Side-chain changes in a minibinder against a bacterial N-acetyltransferase

A phenylalanine on an exposed β-strand marked this site on the target, a bacterial N-acetyltransferase, with helices lying alongside. The binder was a 66-residue miniprotein. All structures were predicted, and every effect reported here came from a model's rating of the interface, with nothing measured.

Target sequence: MPEDWDDLFAVASDPLIWEQHPESDRYKEDVFKIFFREALESGGAFVIIDKKSQQIIGSTRFYGYDPEKSEIEIGWTFLARKYWGGRYNREMKRLMLTHAFKFVERVVFFVGAKNFRSQKAMEKLGAIRNGMVKRTYGNHPSALNVKYVIKKPHGM

Starting binder: MSAAALALAPFASPGMFLASEDINIRYLGPEGPPPSEEEYERLERIFDPADVEVYRRMMEARARRR

Structure prediction before any mutation:
Amino acid sequence: MPEDWDDLFAVASDPLIWEQHPESDRYKEDVFKIFFREALESGGAFVIIDKKSQQIIGSTRFYGYDPEKSEIEIGWTFLARKYWGGRYNREMKRLMLTHAFKFVERVVFFVGAKNFRSQKAMEKLGAIRNGMVKRTYGNHPSALNVKYVIKKPHGM
Amino acid sequence: MSAAALALAPFASPGMFLASEDINIRYLGPEGPPPSEEEYERLERIFDPADVEVYRRMMEARARRR
Repeated sequence: MPEDWDDLFAVASDPLIWEQHPESDRYKEDVFKIFFREALESGGAFVIIDKKSQQIIGSTRFYGYDPEKSEIEIGWTFLARKYWGGRYNREMKRLMLTHAFKFVERVVFFVGAKNFRSQKAMEKLGAIRNGMVKRTYGNHPSALNVKYVIKKPHGM
Repeated sequence: MSAAALALAPFASPGMFLASEDINIRYLGPEGPPPSEEEYERLERIFDPADVEVYRRMMEARARRR
């Protein structure tokens, strides 16, 4: 396994990160091993590093590029709880969005219907609700998700 | 590299790096070659060279641990 495992699991092992997520057991080692392996194999995953501490504080991922719709998903995102509700999430989303908008007109996010914290964060970023979709998470039953869309800003 | 990973290459690839005021974001994926000097020069045109230097040192350290 790549050398980022220990640092990422140290963050992810906090169950409160996942309590509103449809796959709320991601803090468990056996569940997170699958998450981590899927991240490595996806070709779209990143680690997020706090510049002041030089510590890995979370992860995010590009997924599901659709050239016909000019669209890509950002998801599988988590941050250590001390970085919640502030500029770190905004900066991370801005970096990912600015990069994605070089290649697509729209970025989509899927947020669990019961994940109110993440829904609030998306709406603060100005994302627009665009329907509901059932999605499957590992061995969990499919869960209802809110689809969010951010369109490429004019002049970008 | 899988077909799905190749389809994402413009968005995410080995050696990819993004930086802001408070965070750095780097690729997490299958091991690949370290970034070339041309890739570092491109990043230095986009991002603060000090942040790119931190990233370079991390990638060099990662390569040595192999």

That phenylalanine, target Phe46, lay in the strand with which the binder's second strand paired. Each step was made on the template, meaning the best design so far, and compared with it.

Step 1. The binder received asparagine in place of Ala5, valine in place of Phe11 and tryptophan in place of Ser20. In the first helix, Ala5 had grazed target Ser42, and Phe11 had sat among target Phe62, Tyr65, Ile72, Ala100, Phe103 and Val104. Loop residue Ser20 had hydrogen-bonded to target Glu91. Computed binding went down. Valine fell short of Ala100 and Val104, and tryptophan lost the Glu91 bond; either loss could have contributed.

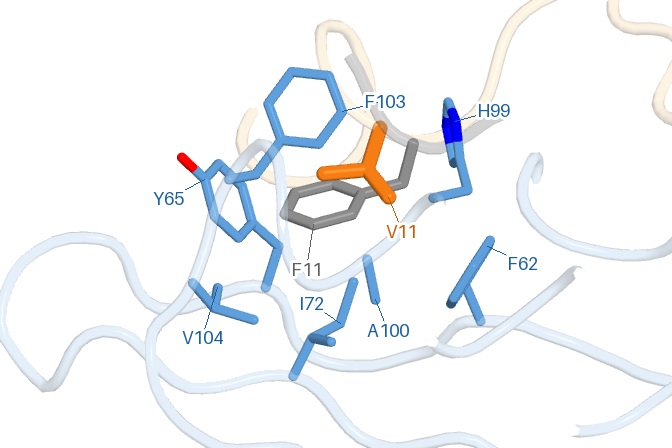
Valine in place of Phe11 near target Phe62, Ile72 and Phe103, with the old side chain gray, the new one orange and target residues blue. Only one of the repeated predictions is pictured each time, with dashes for its possible hydrogen bonds; the description keeps to bonds found in a majority of the models.

Step 2. Leucine went in place of Ile23, lysine in place of Glu31 and alanine in place of Met58. Ile23, on the second strand, had nestled among target residues including Ile48, Tyr88, Met92 and Leu95. Glu31 had lain near target Glu3, and Met58 had no lasting partner. Predicted binding was about the same. Lysine formed a salt bridge with Glu3, while leucine lost target Ile49 and Leu95, so gain and loss may have cancelled.

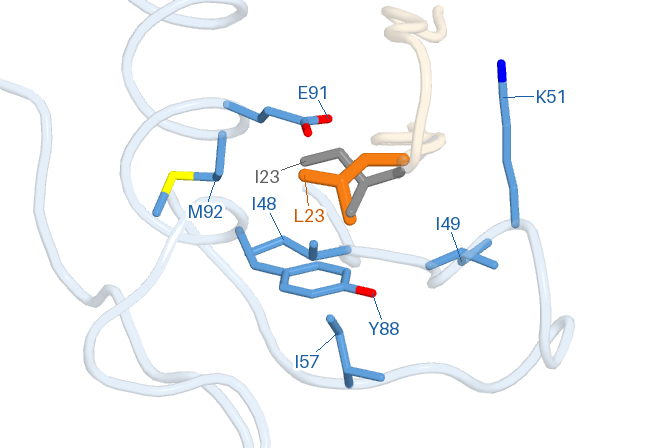
Leucine in place of Ile23, near target Ile48, Tyr88 and Met92.

Step 3. The changes were isoleucine in place of Leu8, which had rested against target Phe62, and methionine in place of Arg65, a third-helix residue salt-bridged to target Glu3. Computed binding held level. Isoleucine also reached target Gly43, Gly44, Tyr63 and Ile72, perhaps offsetting the lost salt bridge.

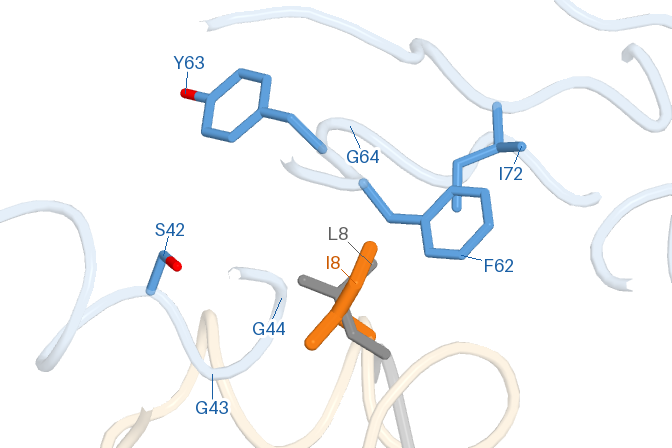
Isoleucine in place of Leu8, near target Gly43, Phe62 and Tyr63.

Step 4. Leucine was tried in place of Phe11, the occupant of the target's aromatic pocket. The prediction hardly moved. Leucine lost target Phe62 and Val104 but kept Tyr65, Ile72, Ala100 and Phe103, suggesting that a sizeable aliphatic group could stand in for the ring.

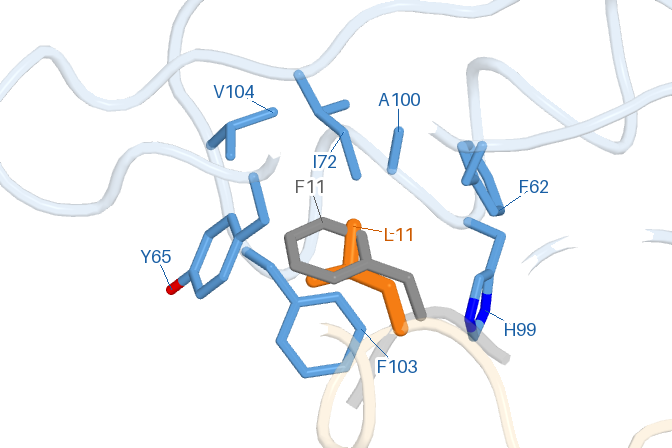
Leucine in place of Phe11, near target Tyr65, Ala100 and Phe103.

Step 5. Leucine went in place of Pro30, a loop residue that had leaned on target Leu40. Computed binding stayed much the same. Leucine only brushed target Met1, and binder Arg42 gained a salt bridge with target Asp6. The proline's contact appeared dispensable.

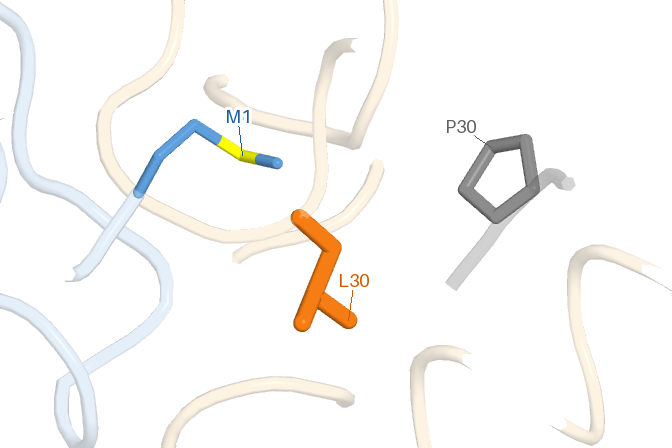
Leucine in place of Pro30 near target Met1, with the old binder laid onto the new pose.

Step 6. This step put glycine in place of Ala7, threonine in place of Leu18 and leucine in place of Arg26. Ala7 had skimmed target Tyr65, Leu18 had touched target Leu95 and His99, and Arg26 had formed a salt bridge with target Asp4. No clear shift in binding was predicted. Threonine kept only Leu95. Leu26 preserved the backbone bond to target Val47, and binder Arg62 took up Asp4, possibly compensating.

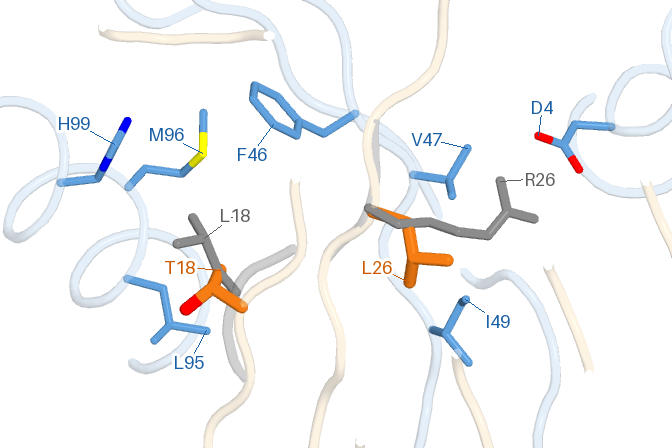
Leucine in place of Arg26 and threonine in place of Leu18, near target Asp4, Val47, Leu95 and His99.

Step 7. Threonine in place of Leu18, the first-strand neighbour of target Leu95 and His99, was tested alone. Computed binding was essentially unchanged. Threonine again met only Leu95, so this position's contact with His99 probably added little.

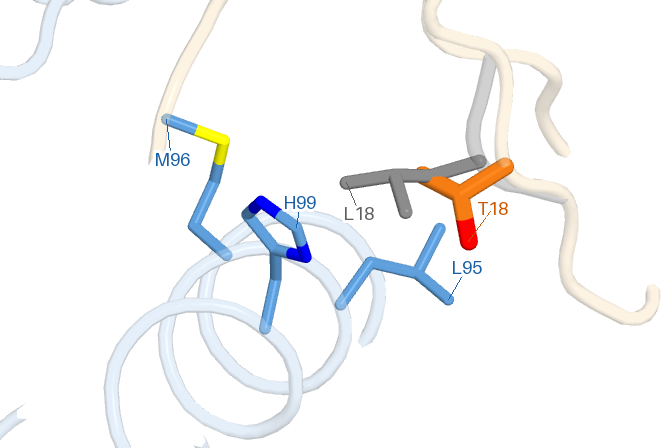
Threonine in place of Leu18, near target Leu95, Met96 and His99.

Step 8. Proline went in place of Ile23, which had wedged between target Ile48 and the helix carrying Tyr88 and Met92. Computed binding went down sharply, and the binder could not be placed reliably, leaving no contacts to read. Proline lacks an amide hydrogen and restricts the backbone, so it may have distorted the pairing strand.

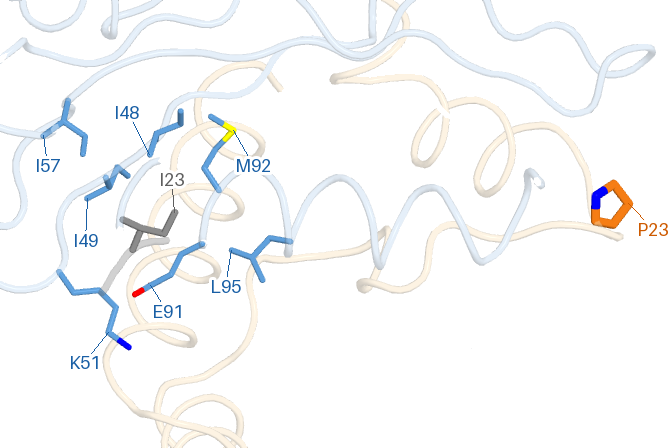
Proline in place of Ile23, laid onto the earlier design's pose near target Ile48, Met92 and Leu95.

Step 9. The binder took phenylalanine in place of Met16, glutamate in place of Arg26 and glutamate in place of Leu28. On the target, Met16 had touched Phe46 and His99, Arg26 had paired with Asp4, and Leu28 had lain against Phe36, Leu40 and the exposed strand. Predicted binding remained comparable. Phe16 kept methionine's partners, and both glutamates retained their backbone bonds to the target strand. That pairing may explain why a like charge near Asp4 was tolerated.

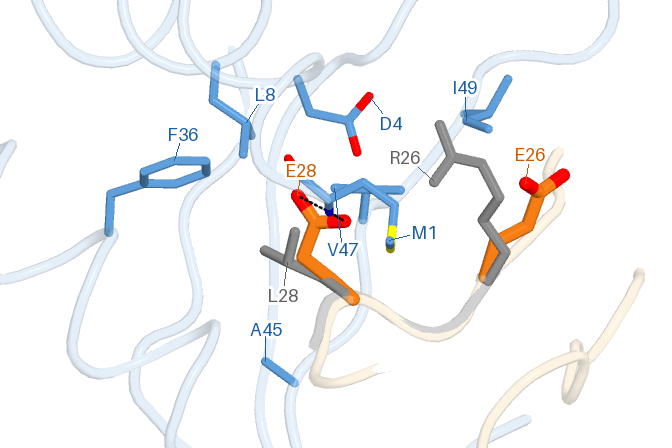
Glutamates in place of Leu28 and Arg26, near target Asp4, Ala45 and Val47.

Step 10. Leucine went in place of Met16, lysine in place of Tyr27 and asparagine in place of Arg65. The old residues had met target Phe46 and His99, Gly43, and Glu3, respectively. There was little difference in computed binding. Leucine kept the same partners, and lysine kept the hydrogen bond to Gly43 while reaching Phe46, so both seemed adequate substitutes. Asparagine made no lasting contact.

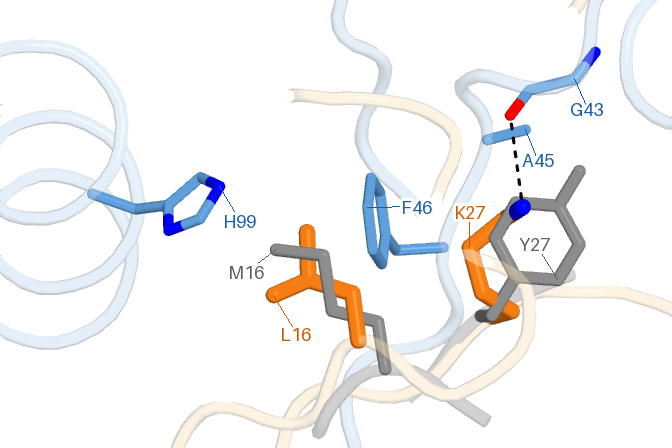
Lysine in place of Tyr27 and leucine in place of Met16, near target Gly43, Phe46 and His99.

Step 11. The changes were leucine in place of Ile25, which had faced target Phe46, Met92 and Leu95 from the second strand, and histidine in place of Pro30, beside target Leu40. Together they were predicted to strengthen binding, and both entered the template. Leucine touched target Phe46, Ile48, Leu95 and Met96, while histidine stayed on Leu40. Leucine's shape may have suited this hydrophobic patch better, although its effect was not isolated.

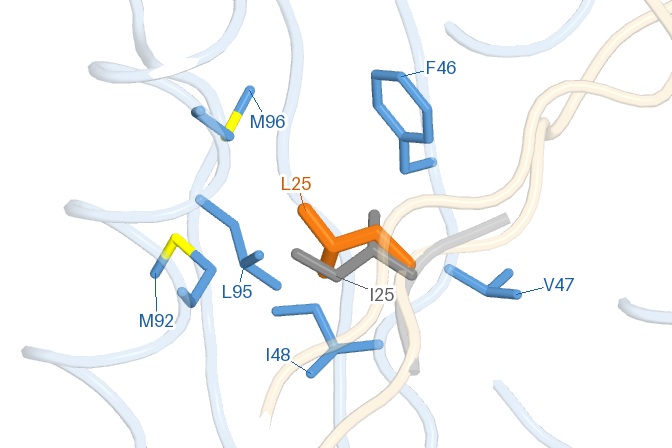
Leucine in place of Ile25, near target Phe46, Ile48 and Met96.

Step 12. This step put leucine in place of Asn24, phenylalanine in place of Val54 and arginine in place of Ala61. Asn24 had shared a backbone bond with target Ile49 and touched target Lys51; the other two, on the third helix, had no regular partners. Computed binding went up, and all three changes were carried forward. Leu24 kept the backbone bond, Phe54 settled against target Ile49, Lys51 and Gln54, and Arg61 hydrogen-bonded to Gln54. Binder Asp51 also paired with target Lys51, and binder Met58 reached Ile49. The gain plausibly came from engaging more of the third helix.

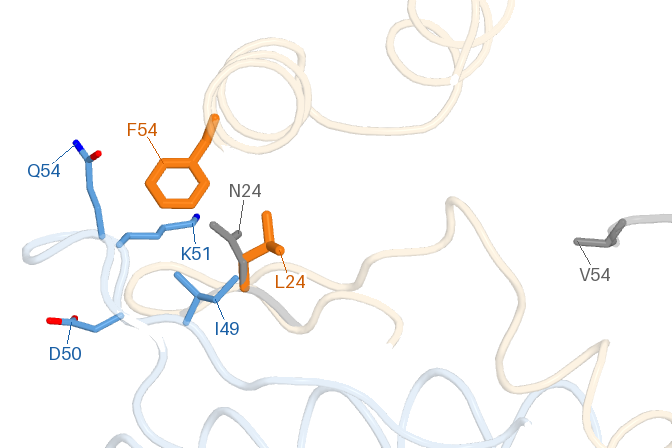
Leucine in place of Asn24 and phenylalanine in place of Val54, near target Ile49, Lys51 and Gln54.

Step 13. Threonine went in place of Ile23, tyrosine in place of Leu24 and lysine in place of Arg66. Ile23 had filled its largely hydrophobic niche, Leu24 had paired with target Ile49, and Arg66 had formed a salt bridge with target Glu3. The variant was predicted to bind more weakly. Threonine hydrogen-bonded to target Glu91 but lost Ile48, Tyr88 and Leu95. Tyrosine lay against target Ile49 and Lys51, and lysine only grazed Glu3. Reduced burial at position 23 was a plausible cause, as was the lost salt bridge.

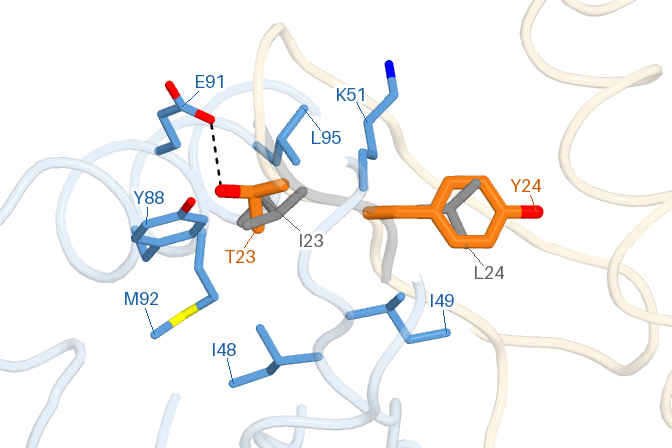
Threonine in place of Ile23 and tyrosine in place of Leu24, near target Ile49, Lys51 and Glu91.

Step 14. Glutamine was tried in place of Met58, which had rested on target Ile49. Computed binding stayed about level. Glutamine kept that contact, probably through its methylene groups.

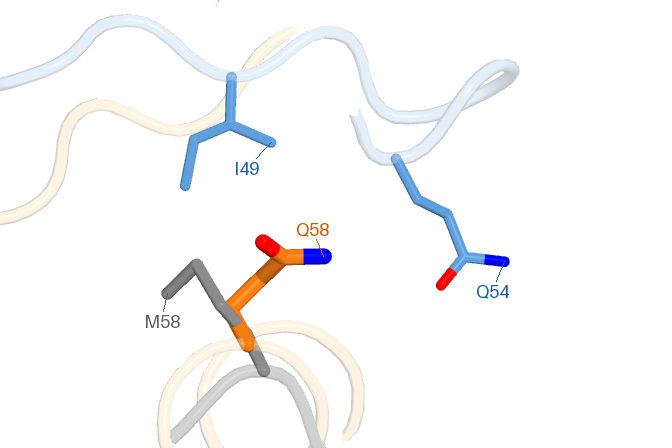
Glutamine in place of Met58, near target Ile49 and Gln54.

Step 15. The binder received aspartate in place of Leu24, isoleucine in place of Leu25 and arginine in place of His30. The old residues had met, in order, the target's Ile49 backbone, Phe46 patch and Leu40. The combination was predicted to weaken binding greatly. Asp24 paired with target Lys51 and Arg30 with target Glu3, but binder Asp51 lost Lys51, binder Phe54 lost target Ile49, and Ile25 missed target Ile48. Aspartate may have unsettled the third helix by competing for the lysine, though the step also removed both changes from step 11.

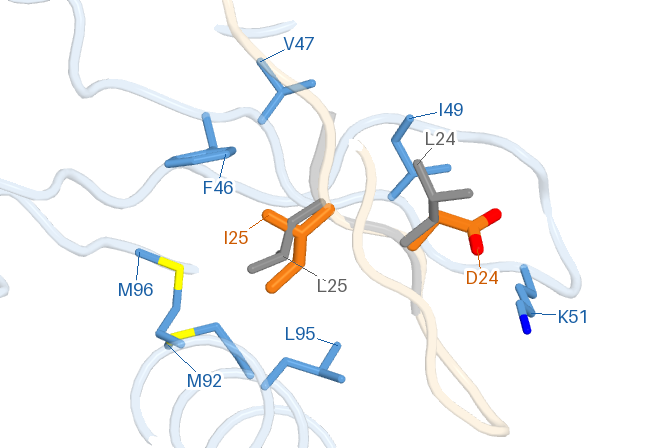
Isoleucine in place of Leu25 and aspartate in place of Leu24, near target Phe46, Ile49 and Lys51.

Step 16. Lysine went in place of Leu8, aspartate in place of Ala19 and lysine in place of Gly29. Leu8 had lain against target Gly43 and Tyr63, Ala19 had brushed target Lys51 and Leu95, and Gly29 had skimmed target Leu40. Computed binding went down steeply. Asp19 gained a salt bridge with Lys51, but both new lysines made only glancing contact. Lost hydrophobic contact at position 8 or lost loop flexibility at 29 could have contributed; the contacts did not explain so large a drop.

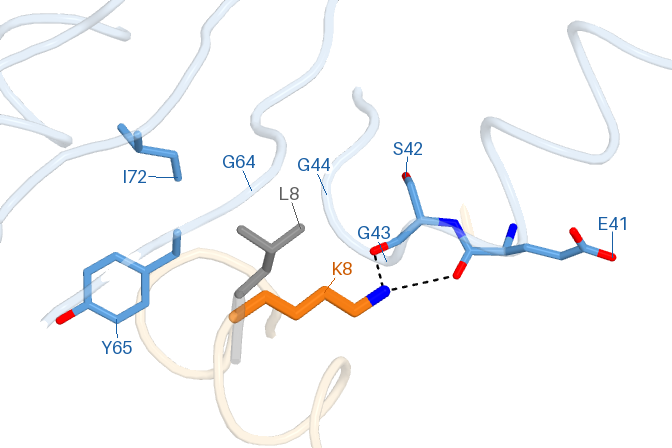
Lysine in place of Leu8, near target Ser42, Gly43 and Tyr65.

Step 17. Tyrosine went in place of Phe47, a loop residue with no persistent target contact. This design was predicted to bind more tightly and became the template. Tyrosine had no lasting partner either. Binder Tyr27 regained its hydrogen bond to target Gly43 and binder Met58 reached target Gln54, while other contacts lapsed. The effect was presumably indirect, and the contacts left it unexplained.

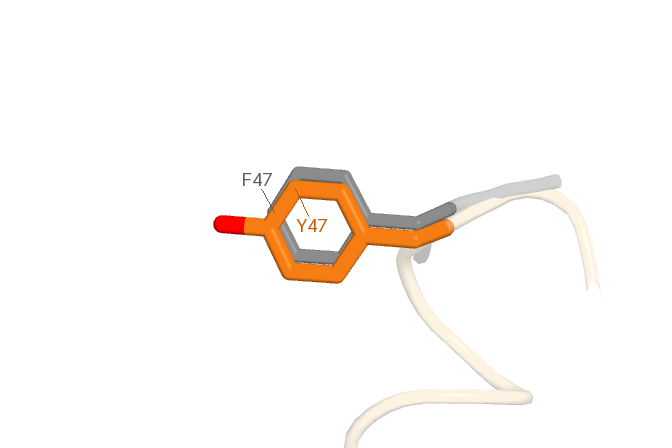
Tyrosine in place of Phe47, with no target residue close enough to be drawn.

The design from step 17 was the best overall, with a confidently modelled interface and computed binding far above that of the start. Its new residues were Leu24, Leu25, His30, Tyr47, Phe54 and Arg61.

Final binder: MSAAALALAPFASPGMFLASEDILLRYLGHEGPPPSEEEYERLERIYDPADVEFYRRMMERRARRR

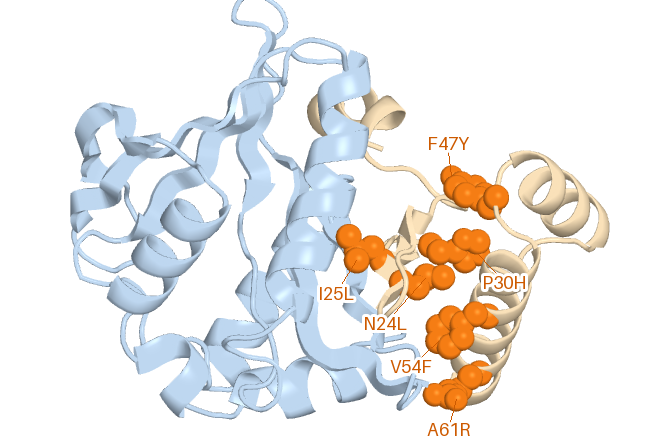
The whole final complex, with the target pale blue, the binder pale orange and side chains that differ from the start as orange spheres.

The predictions favored a binder whose backbone at positions 22, 24, 26 and 28 paired with target Lys51, Ile49, Val47 and Ala45. Hydrophobic side chains faced the patch around target Phe46, Ile48 and Met92: isoleucine or leucine at binder position 23, and leucine at 25, which arrived together with histidine at 30. Phenylalanine or leucine at 11 suited the aromatic pocket. Leucine at 24, phenylalanine at 54 and arginine at 61 were favored as a group, engaging target Ile49, Lys51 and Gln54, and tyrosine was preferred at 47. Binder positions 16, 18, 26, 27, 28, 58 and 65 tolerated the changes tried.

The clearest thing to avoid was proline at 23. Combinations that put smaller or polar residues at 11 or 23, or charges at 8 or 24, also lowered predicted binding, and new salt bridges did not rescue the variants that lost hydrophobic contact at the same time.